Engineer: How does a small helical binder grip a patch of exposed aromatic and aliphatic side chains bordered by charges? That is the problem posed by this site on a bacterial clan AA aspartic protease.

The target sequence is: MELQGRMDENGQMWLTVTVRGMRGETTIEAMVDSGFTWALALPISIAVPLGLELVDFRPAELADGTIRHFFAFAVTVVIGDREFPTVCLVTEAGTPLLGTLFMQSLGATLTARFAENAVTLSVPDA

The starting binder, 70 residues long, is: RKELIKLLKELANTPIGSPRWKEILKQIVRELYKMSDKDMIKILTALHRALGDGKPNSKDKIYDIVKMVQ

Folding the sequences together gives this model.
Amino acid sequence: MELQGRMDENGQMWLTVTVRGMRGETTIEAMVDSGFTWALALPISIAVPLGLELVDFRPAELADGTIRHFFAFAVTVVIGDREFPTVCLVTEAGTPLLGTLFMQSLGATLTARFAENAVTLSVPDA
Amino acid sequence: RKELIKLLKELANTPIGSPRWKEILKQIVRELYKMSDKDMIKILTALHRALGDGKPNSKDKIYDIVKMVQ
């Protein structure tokens, strides 16, 4: 499977995913963040309507090196034709993030062509 | 609401991060799903702010949340 992402004017990479819970689903654009070692981060306002199950409360390191604790919820991520059960960390606000665990779990190859402002995601067939 | 307030008070008096504390927190989230999405977002945001540093000083902040629910 191969998907096209988006590169913004600052060189950040974005992928479109659907996030599914027990009460509904929503399609969002999430920023690829190679410094985020979890699968998914969602702001509270996006997470609550989905009806997610709390599974943990856990520490994570922020970009500035500080440690903060986050609610962790069970969720299903849908990207292309793949469904990926995982855990999301819930943030007070901000941009949805896709982390390195997401990429590793899919066996993904992310290709950024910065001169062309192009992003592709290649995922091996299941 | 009465069950949510009871759980919040119990949370405030349980050692943070303990297995019992995490169980209480799961029950709190289940009670929040009985409220409107708007009210749940408000209360969960307040909990996120109160608990995020993982330190014992969160007790007063949890009691502020109890007042918010009342």
């Amino acid at each position: 499977m191969e998907l096209q992402g988006r590169m913004d004017e600052n060189g950040q990479m974005w992928l479109t995913v659907t996030v599914r819970g027990m009460r509904g689903e929503t399609t969002i654009e999430a920023m690829v963040d190679s410094g985020f070692t979890w699968a998914l981060a969602l702001p509270i306002s996006i997470a609550v309507p989905l009806g997610l199950e709390l599974v943990d409360f856990r520490p994570a390191e922020l970009a500035d090196g500080t440690i903060r604790h986050f609610f962790a919820f069970a969720v299903t991520v849908v990207i292309g034709d793949r469904e990926f059960p995982t855990v999301c960390l819930v943030t007070e606000a901000g941009t949805p993030l896709l982390g390195t665990l997401f990429m590793q779990s899919l066996g993904a190859t992310l290709t950024a062509r910065f001169a062309e402002n192009a992003v592709t995601l290649s995922v091996p067939d299941a | 609401r009465k069950e949510l307030i009871k759980l919040l008070k119990e949370l405030a008096n349980t050692p943070i991060g303990s297995p019992r504390w995490k169980e209480i927190l799961k029950q709190i989230v289940r009670e929040l799903y009985k409220m409107s999405d708007k009210d749940m977002i408000k209360i969960l945001t307040a909990l996120h702010r109160a608990l995020g540093d993982g330190k014992p000083n969160s007790k007063d902040k949890i009691y502020d949340i109890v007042k918010m629910v009342q």

Analyst: All the structures and binding effects here are computed, and none comes from an experiment. At the start, the binder's second helix lies across the target strand carrying Asp56 and Phe57. Its third helix runs from target Val48 over Phe71 toward Arg68 and His69.

Engineer: The first trial is W21F, in the second helix. What happens?

Analyst: It is expected to help, and is carried forward. Binder Phe21 rests against target Phe57, as the tryptophan does. Binder Ile16 now reaches Phe57 too, while binder Leu25 loses target Leu54. The smaller ring may let its neighbours gather more closely around Phe57.

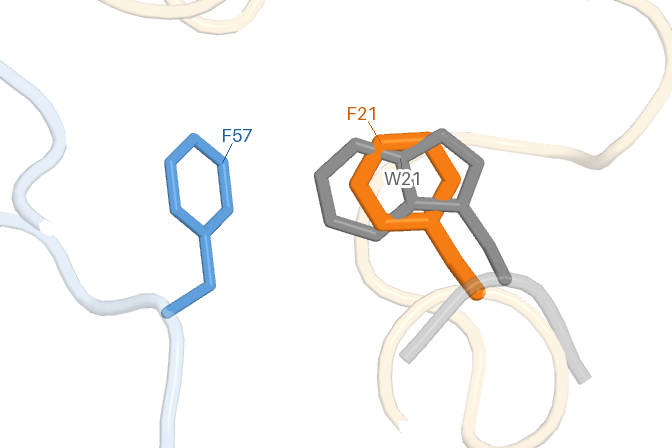
W21F beside target Phe57, with the old side chain gray, the new one orange and the target blue. Only one of the repeated predictions is pictured each time, with dashes for its possible hydrogen bonds; the text counts only contacts that most of the models share.

Engineer: What about adding the loop mutations I16F and D53G?

Analyst: The pair is expected to help, and both stay. Binder Phe16 keeps the contact with target Phe57 and extends to His69. Binder Asp53 only grazes that histidine, and Gly53 has no lasting contact. Wider aromatic coverage is a plausible cause, but neither mutation can be credited alone.

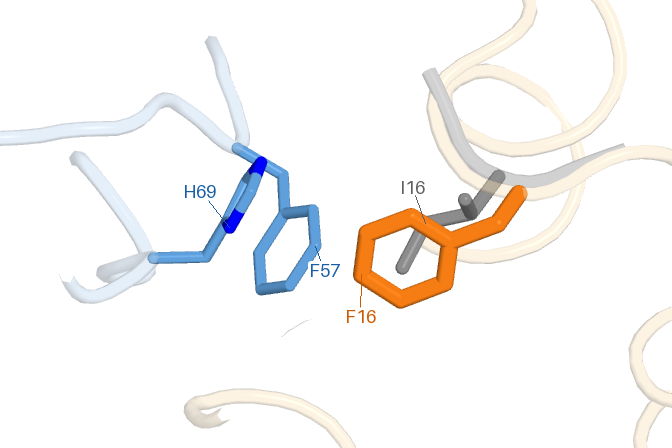
I16F with target Phe57 and His69.

Engineer: And N57D, which puts a negative charge in a binder loop?

Analyst: No real change is expected, so binder Asn57 stays. Neither the amide nor the acid settles against the target.

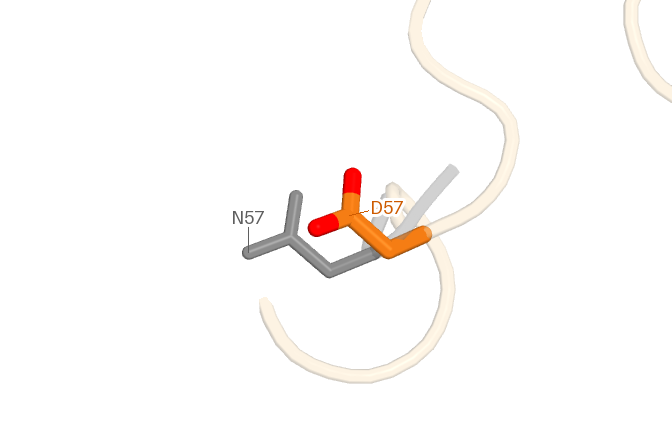
N57D, with no target residue near enough to draw.

Engineer: How does R1N fare, at the binder's amino terminus?

Analyst: This one is expected to help. Neither residue holds a contact with the target, so the contacts don't explain the gain. The best design so far now carries R1N, I16F, W21F and D53G.

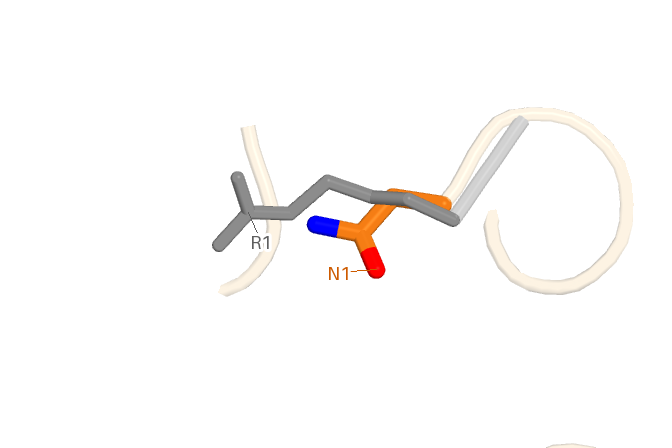
R1N, with no target residue close by.

Engineer: Suppose K22I in the second helix is paired with L51P in the third.

Analyst: That is expected to hurt badly, and both are dropped. Binder Ile22 still touches target Asp56, but lacks the lysine's salt bridge and its contact with Phe57. Binder Pro51 gives up the leucine's hold on target Phe57 and Phe71, and binder Phe21 also loses Phe57. Proline may distort the helix as well, though the blame can't be divided.

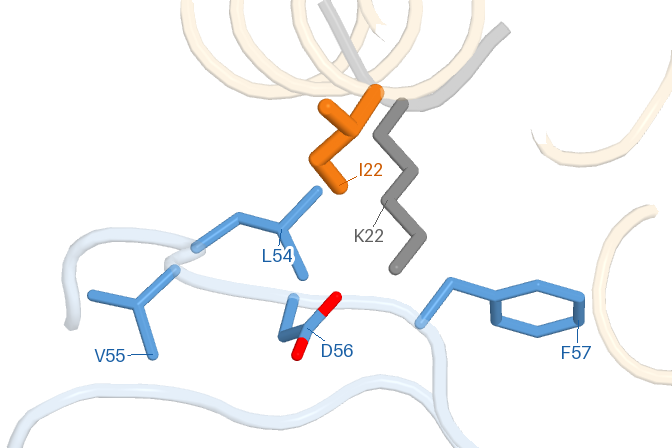
K22I with target Leu54, Val55, Asp56 and Phe57.

Engineer: What do Y33I and L47F do together, again one in each of those helices?

Analyst: They are expected to hurt, and neither is kept. Binder Tyr33 lies against target Gly51 and Leu52 and hydrogen-bonds to the Leu52 backbone. Ile33 trades all that for a backbone hydrogen bond to target Arg23. Binder Phe47 meets target Phe71, as leucine does. The lost tyrosine contacts could be responsible, but so could the added bulk at 47.

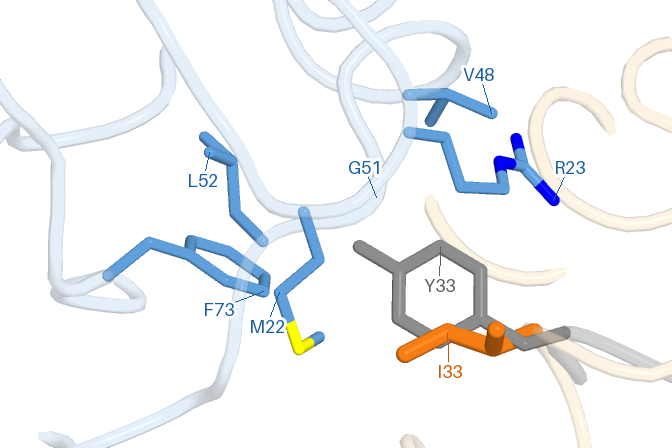
Y33I with target Met22, Arg23, Val48, Gly51, Leu52 and Phe73.

Engineer: Back at binder position 21, what comes of F21Y?

Analyst: It is expected to make little difference, and Phe21 remains. Tyrosine still leans on target Phe57, so the hydroxyl seems tolerated, although binder Lys22 slips off that target ring.

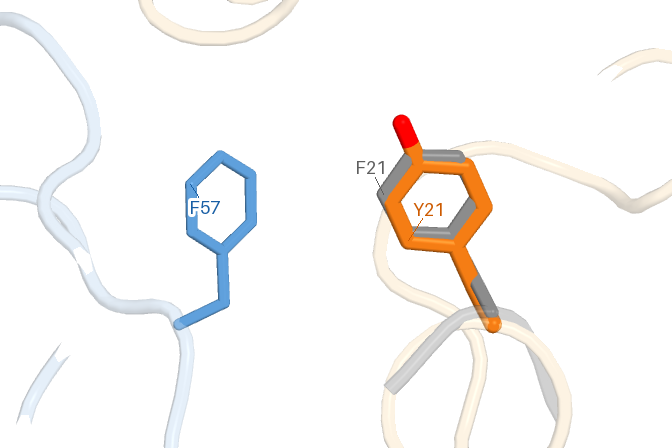
F21Y next to target Phe57.

Engineer: And M35L, in the loop between the second and third helices?

Analyst: The expected effect is neutral, so it isn't adopted. Neither side chain engages the target steadily. Binder His48 loses touch with target Thr91 and Glu92, apparently at little cost.

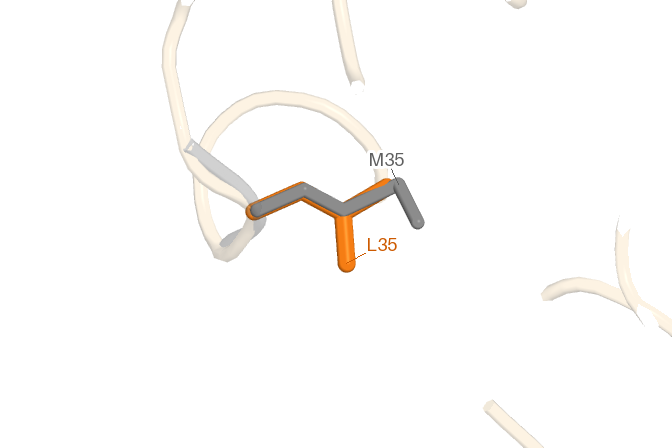
M35L, with no target residue within drawing range.

Engineer: What happens with L47E, in the third helix?

Analyst: It is expected to hurt a great deal, and is discarded. Binder Leu47 sits against target Phe71, whereas the glutamate forms a salt bridge with target Arg68, and the binder shifts on the target. The new charge pair seems a poor exchange for nonpolar cover over an aromatic ring.

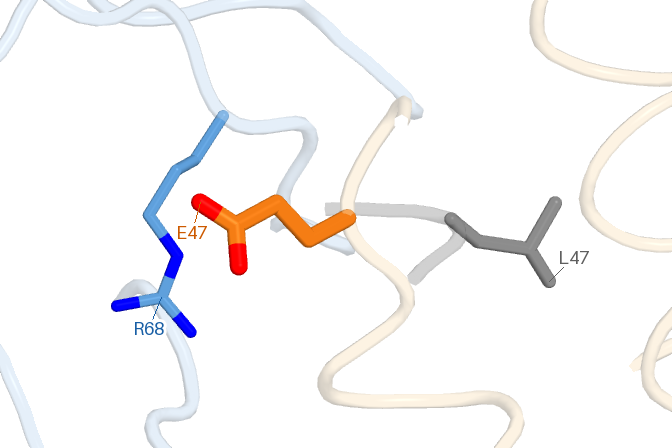
L47E with target Arg68, the old binder laid onto the new pose.

Engineer: How does F21M compare with the best design so far?

Analyst: It is expected to neither help nor hurt, so Phe21 stays. Methionine keeps the contact with target Phe57, while binder Lys22 loses its own. Since phenylalanine, tyrosine and methionine fare alike, the position seems to want a largely hydrophobic group smaller than tryptophan, aromatic or not.

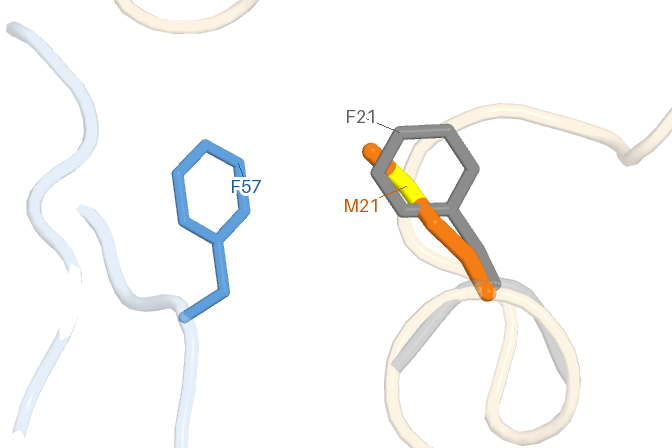
F21M alongside target Phe57.

Engineer: Take L25E in the second helix with L51R in the third.

Analyst: Together they are expected to hurt severely, and are set aside. Both binder leucines span target Phe57 and Phe71. Glu25 merely brushes target Leu54 and Phe71, though Arg51 still reaches both rings. Binder Phe16 and Phe21 come off target Phe57, and Phe16 also leaves His69. Burying charges, which strips them of water, probably unsettles this cluster, but each mutation's share is unknown.

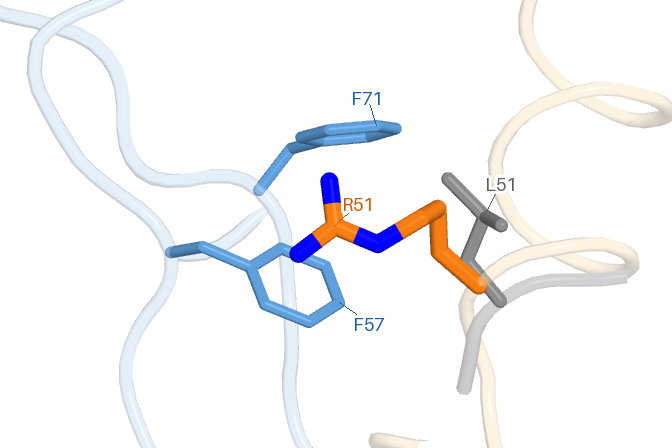
L51R with target Phe57 and Phe71.

Engineer: What about V29G in the second helix and I41M in the third?

Analyst: The combination is expected to hurt, and isn't kept. Binder Val29 nestles against target Leu54 and Phe73, while glycine hardly reaches Leu54. Binder Met41 retains the isoleucine's contacts with target Ile44, Ser45 and Val48 and adds Pro49. Glycine may leave a gap and loosen the helix, though this trial doesn't isolate it.

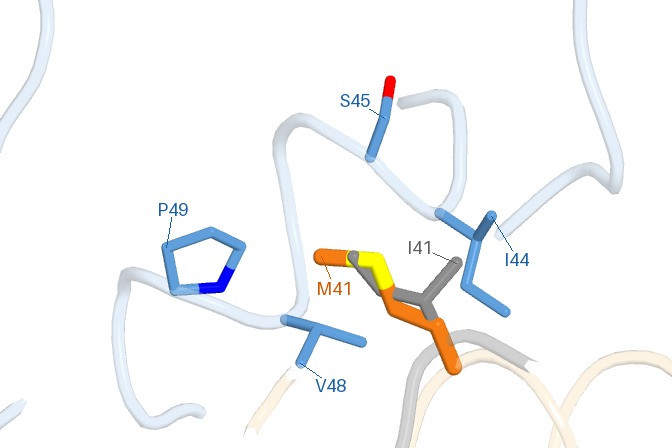
I41M with target Ile44, Ser45, Val48 and Pro49.

Engineer: And M40F, early in the third helix?

Analyst: Predicted binding is about the same, and Met40 is retained. Either side chain meets target Val48. Binder Leu44 picks up target Phe73, with no evident benefit.

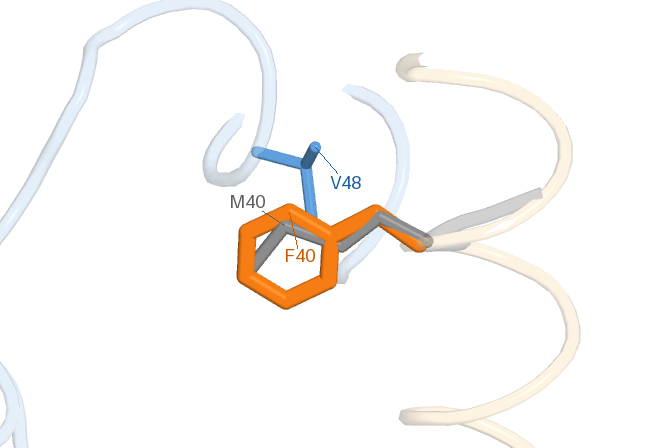
M40F beside target Val48.

Engineer: Further along that helix, what does R49I do?

Analyst: It is expected to leave binding much as it is, so Arg49 stays. Isoleucine still touches target Glu92 but cannot form the arginine's salt bridge. That bridge may be worth little, as is common where water competes for the charges.

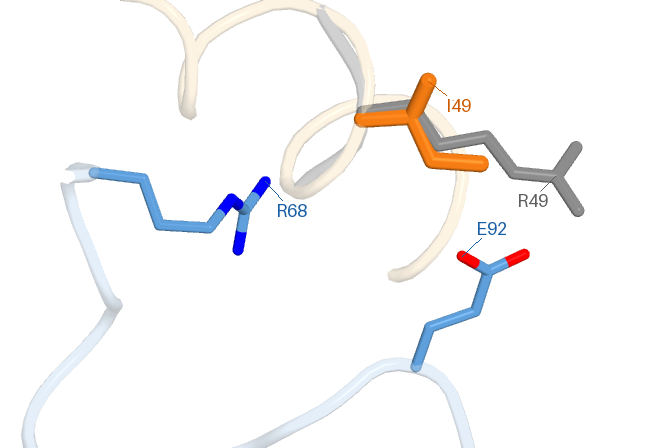
R49I with target Arg68 and Glu92.

Engineer: How does L47D turn out?

Analyst: It is expected to hurt greatly, and is rejected. The variant can't be placed reliably on the target, so its contacts are unknown. As with glutamate, an acid seems ill suited to replace the leucine against target Phe71, and aspartate is also a poor helix former.

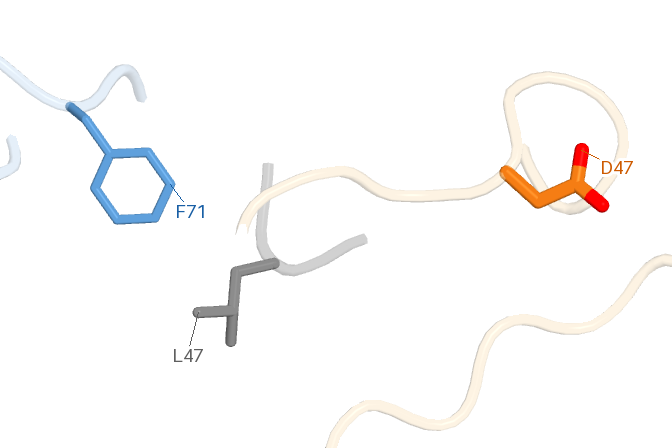
L47D with target Phe71, the variant laid onto the earlier design's pose.

Engineer: What about Y33K, at the end of the second helix?

Analyst: No appreciable change is expected, and Tyr33 is kept. Lysine reproduces the contacts with target Gly51 and Leu52, including the hydrogen bond to the Leu52 backbone. Reach and a hydrogen-bond donor, both lacking in isoleucine, may matter more here than a ring.

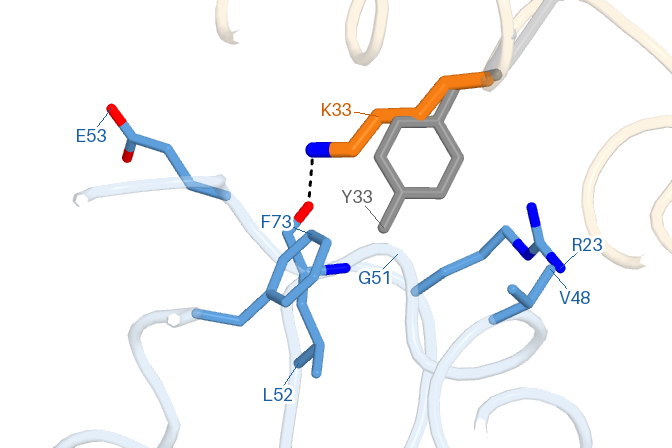
Y33K with target Arg23, Val48, Gly51, Leu52, Glu53 and Phe73.

Engineer: And L51F by itself?

Analyst: That mutation is expected to hurt, so Leu51 stays. Leucine touches both target Phe57 and Phe71, but phenylalanine keeps only Phe57, and binder His48 loses target Ile44 and Thr91. Being hydrophobic is apparently not enough: a flat, rigid ring may fit this space less well than branched leucine.

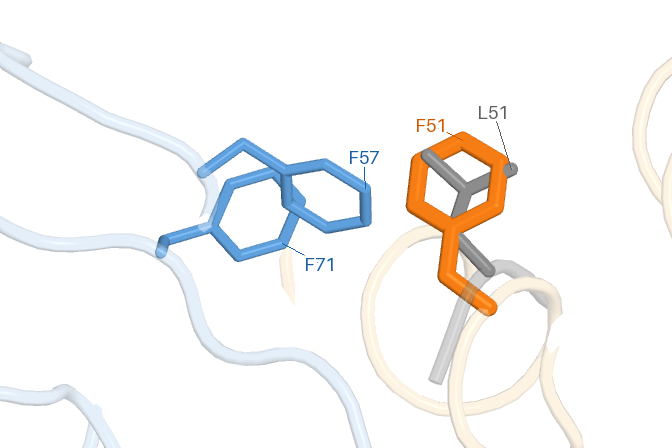
L51F with target Phe57 and Phe71.

Engineer: Next door, at the end of the third helix, what does G52N bring?

Analyst: The expected result is a tie, and Gly52 remains. Glycine hydrogen-bonds to target His69, backbone to backbone. Asparagine also bonds to that backbone and lies against target Arg68 and His69. Contacts lost elsewhere, such as binder Ile41 with target Ser45, may offset the additions.

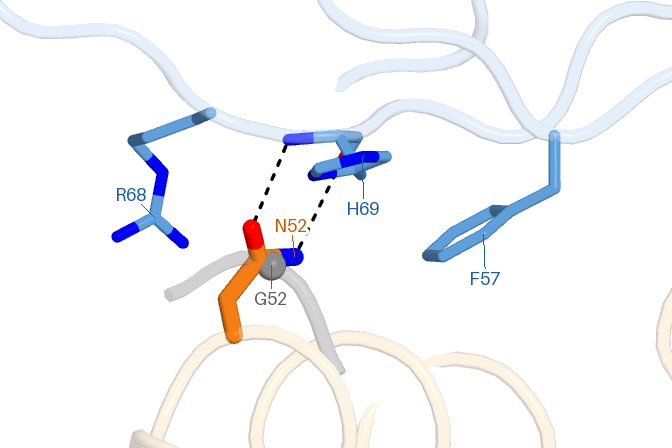
G52N with target Phe57, Arg68 and His69.

Engineer: What is the effect of R49Q?

Analyst: It is expected to be neutral, and isn't carried forward. Glutamine stays against target Glu92, with a hydrogen bond replacing the salt bridge. Target Arg23 meanwhile exchanges its salt bridge with binder Asp37 for contact with binder Tyr33. Like R49I, this suggests that position 49 needs no charge.

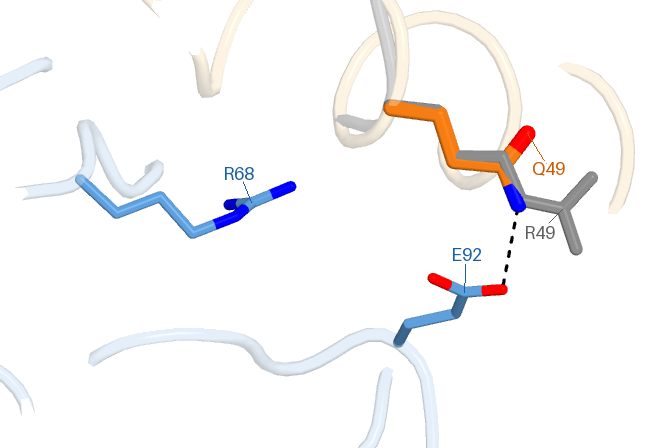
R49Q with target Arg68 and Glu92.

Engineer: Which design comes out best overall?

Analyst: The one carrying R1N, I16F, W21F and D53G. It is predicted to be far better than the start, and its interface is modelled with confidence.

Its sequence is: NKELIKLLKELANTPFGSPRFKEILKQIVRELYKMSDKDMIKILTALHRALGGGKPNSKDKIYDIVKMVQ

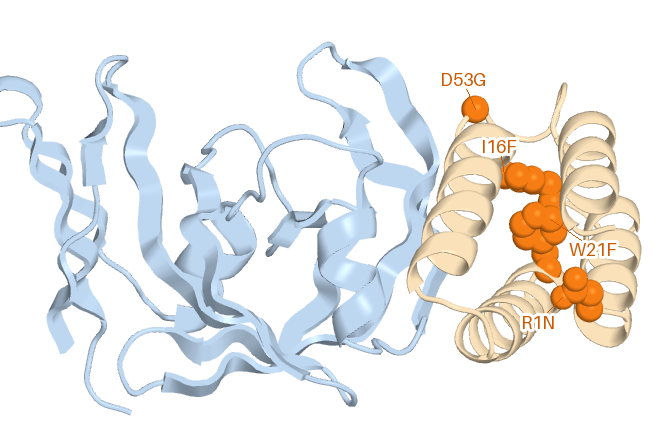
The whole final complex, with the target pale blue, the binder pale orange and the side chains that differ from the start as orange spheres.

Engineer: So what does this target want from a binder?

Analyst: The predictions favor a snug, nonpolar cover over target Phe57 and Phe71. Binder leucines at 25 and 51 span both rings, and those at 44 and 47 add to the cover on Phe71. Position 21 does best with phenylalanine, tyrosine or methionine, and Phe16, favored together with Gly53, extends the cluster to target His69. Beside this core, binder Val29 meets target Leu54 and Phe73, hydrophobic residues at 40 and 41 cover target Val48, and binder His48 hydrogen-bonds to target Arg68.

The rim looks more forgiving. Binder position 33 accepts tyrosine or lysine as a long donor to the target Leu52 backbone, 49 does without its charge, and 52 takes glycine or asparagine. Binder Lys22 pairs with target Asp56, though its separate value is unknown.

The predictions argue most directly against acids at binder position 47 and phenylalanine at 51. With less certainty, since the mutations come in pairs, they also disfavor charges at 25 and 51, proline at 51 and glycine at 29. Above all, they favor preserving the fit around the target's phenylalanines, even when a new salt bridge is on offer.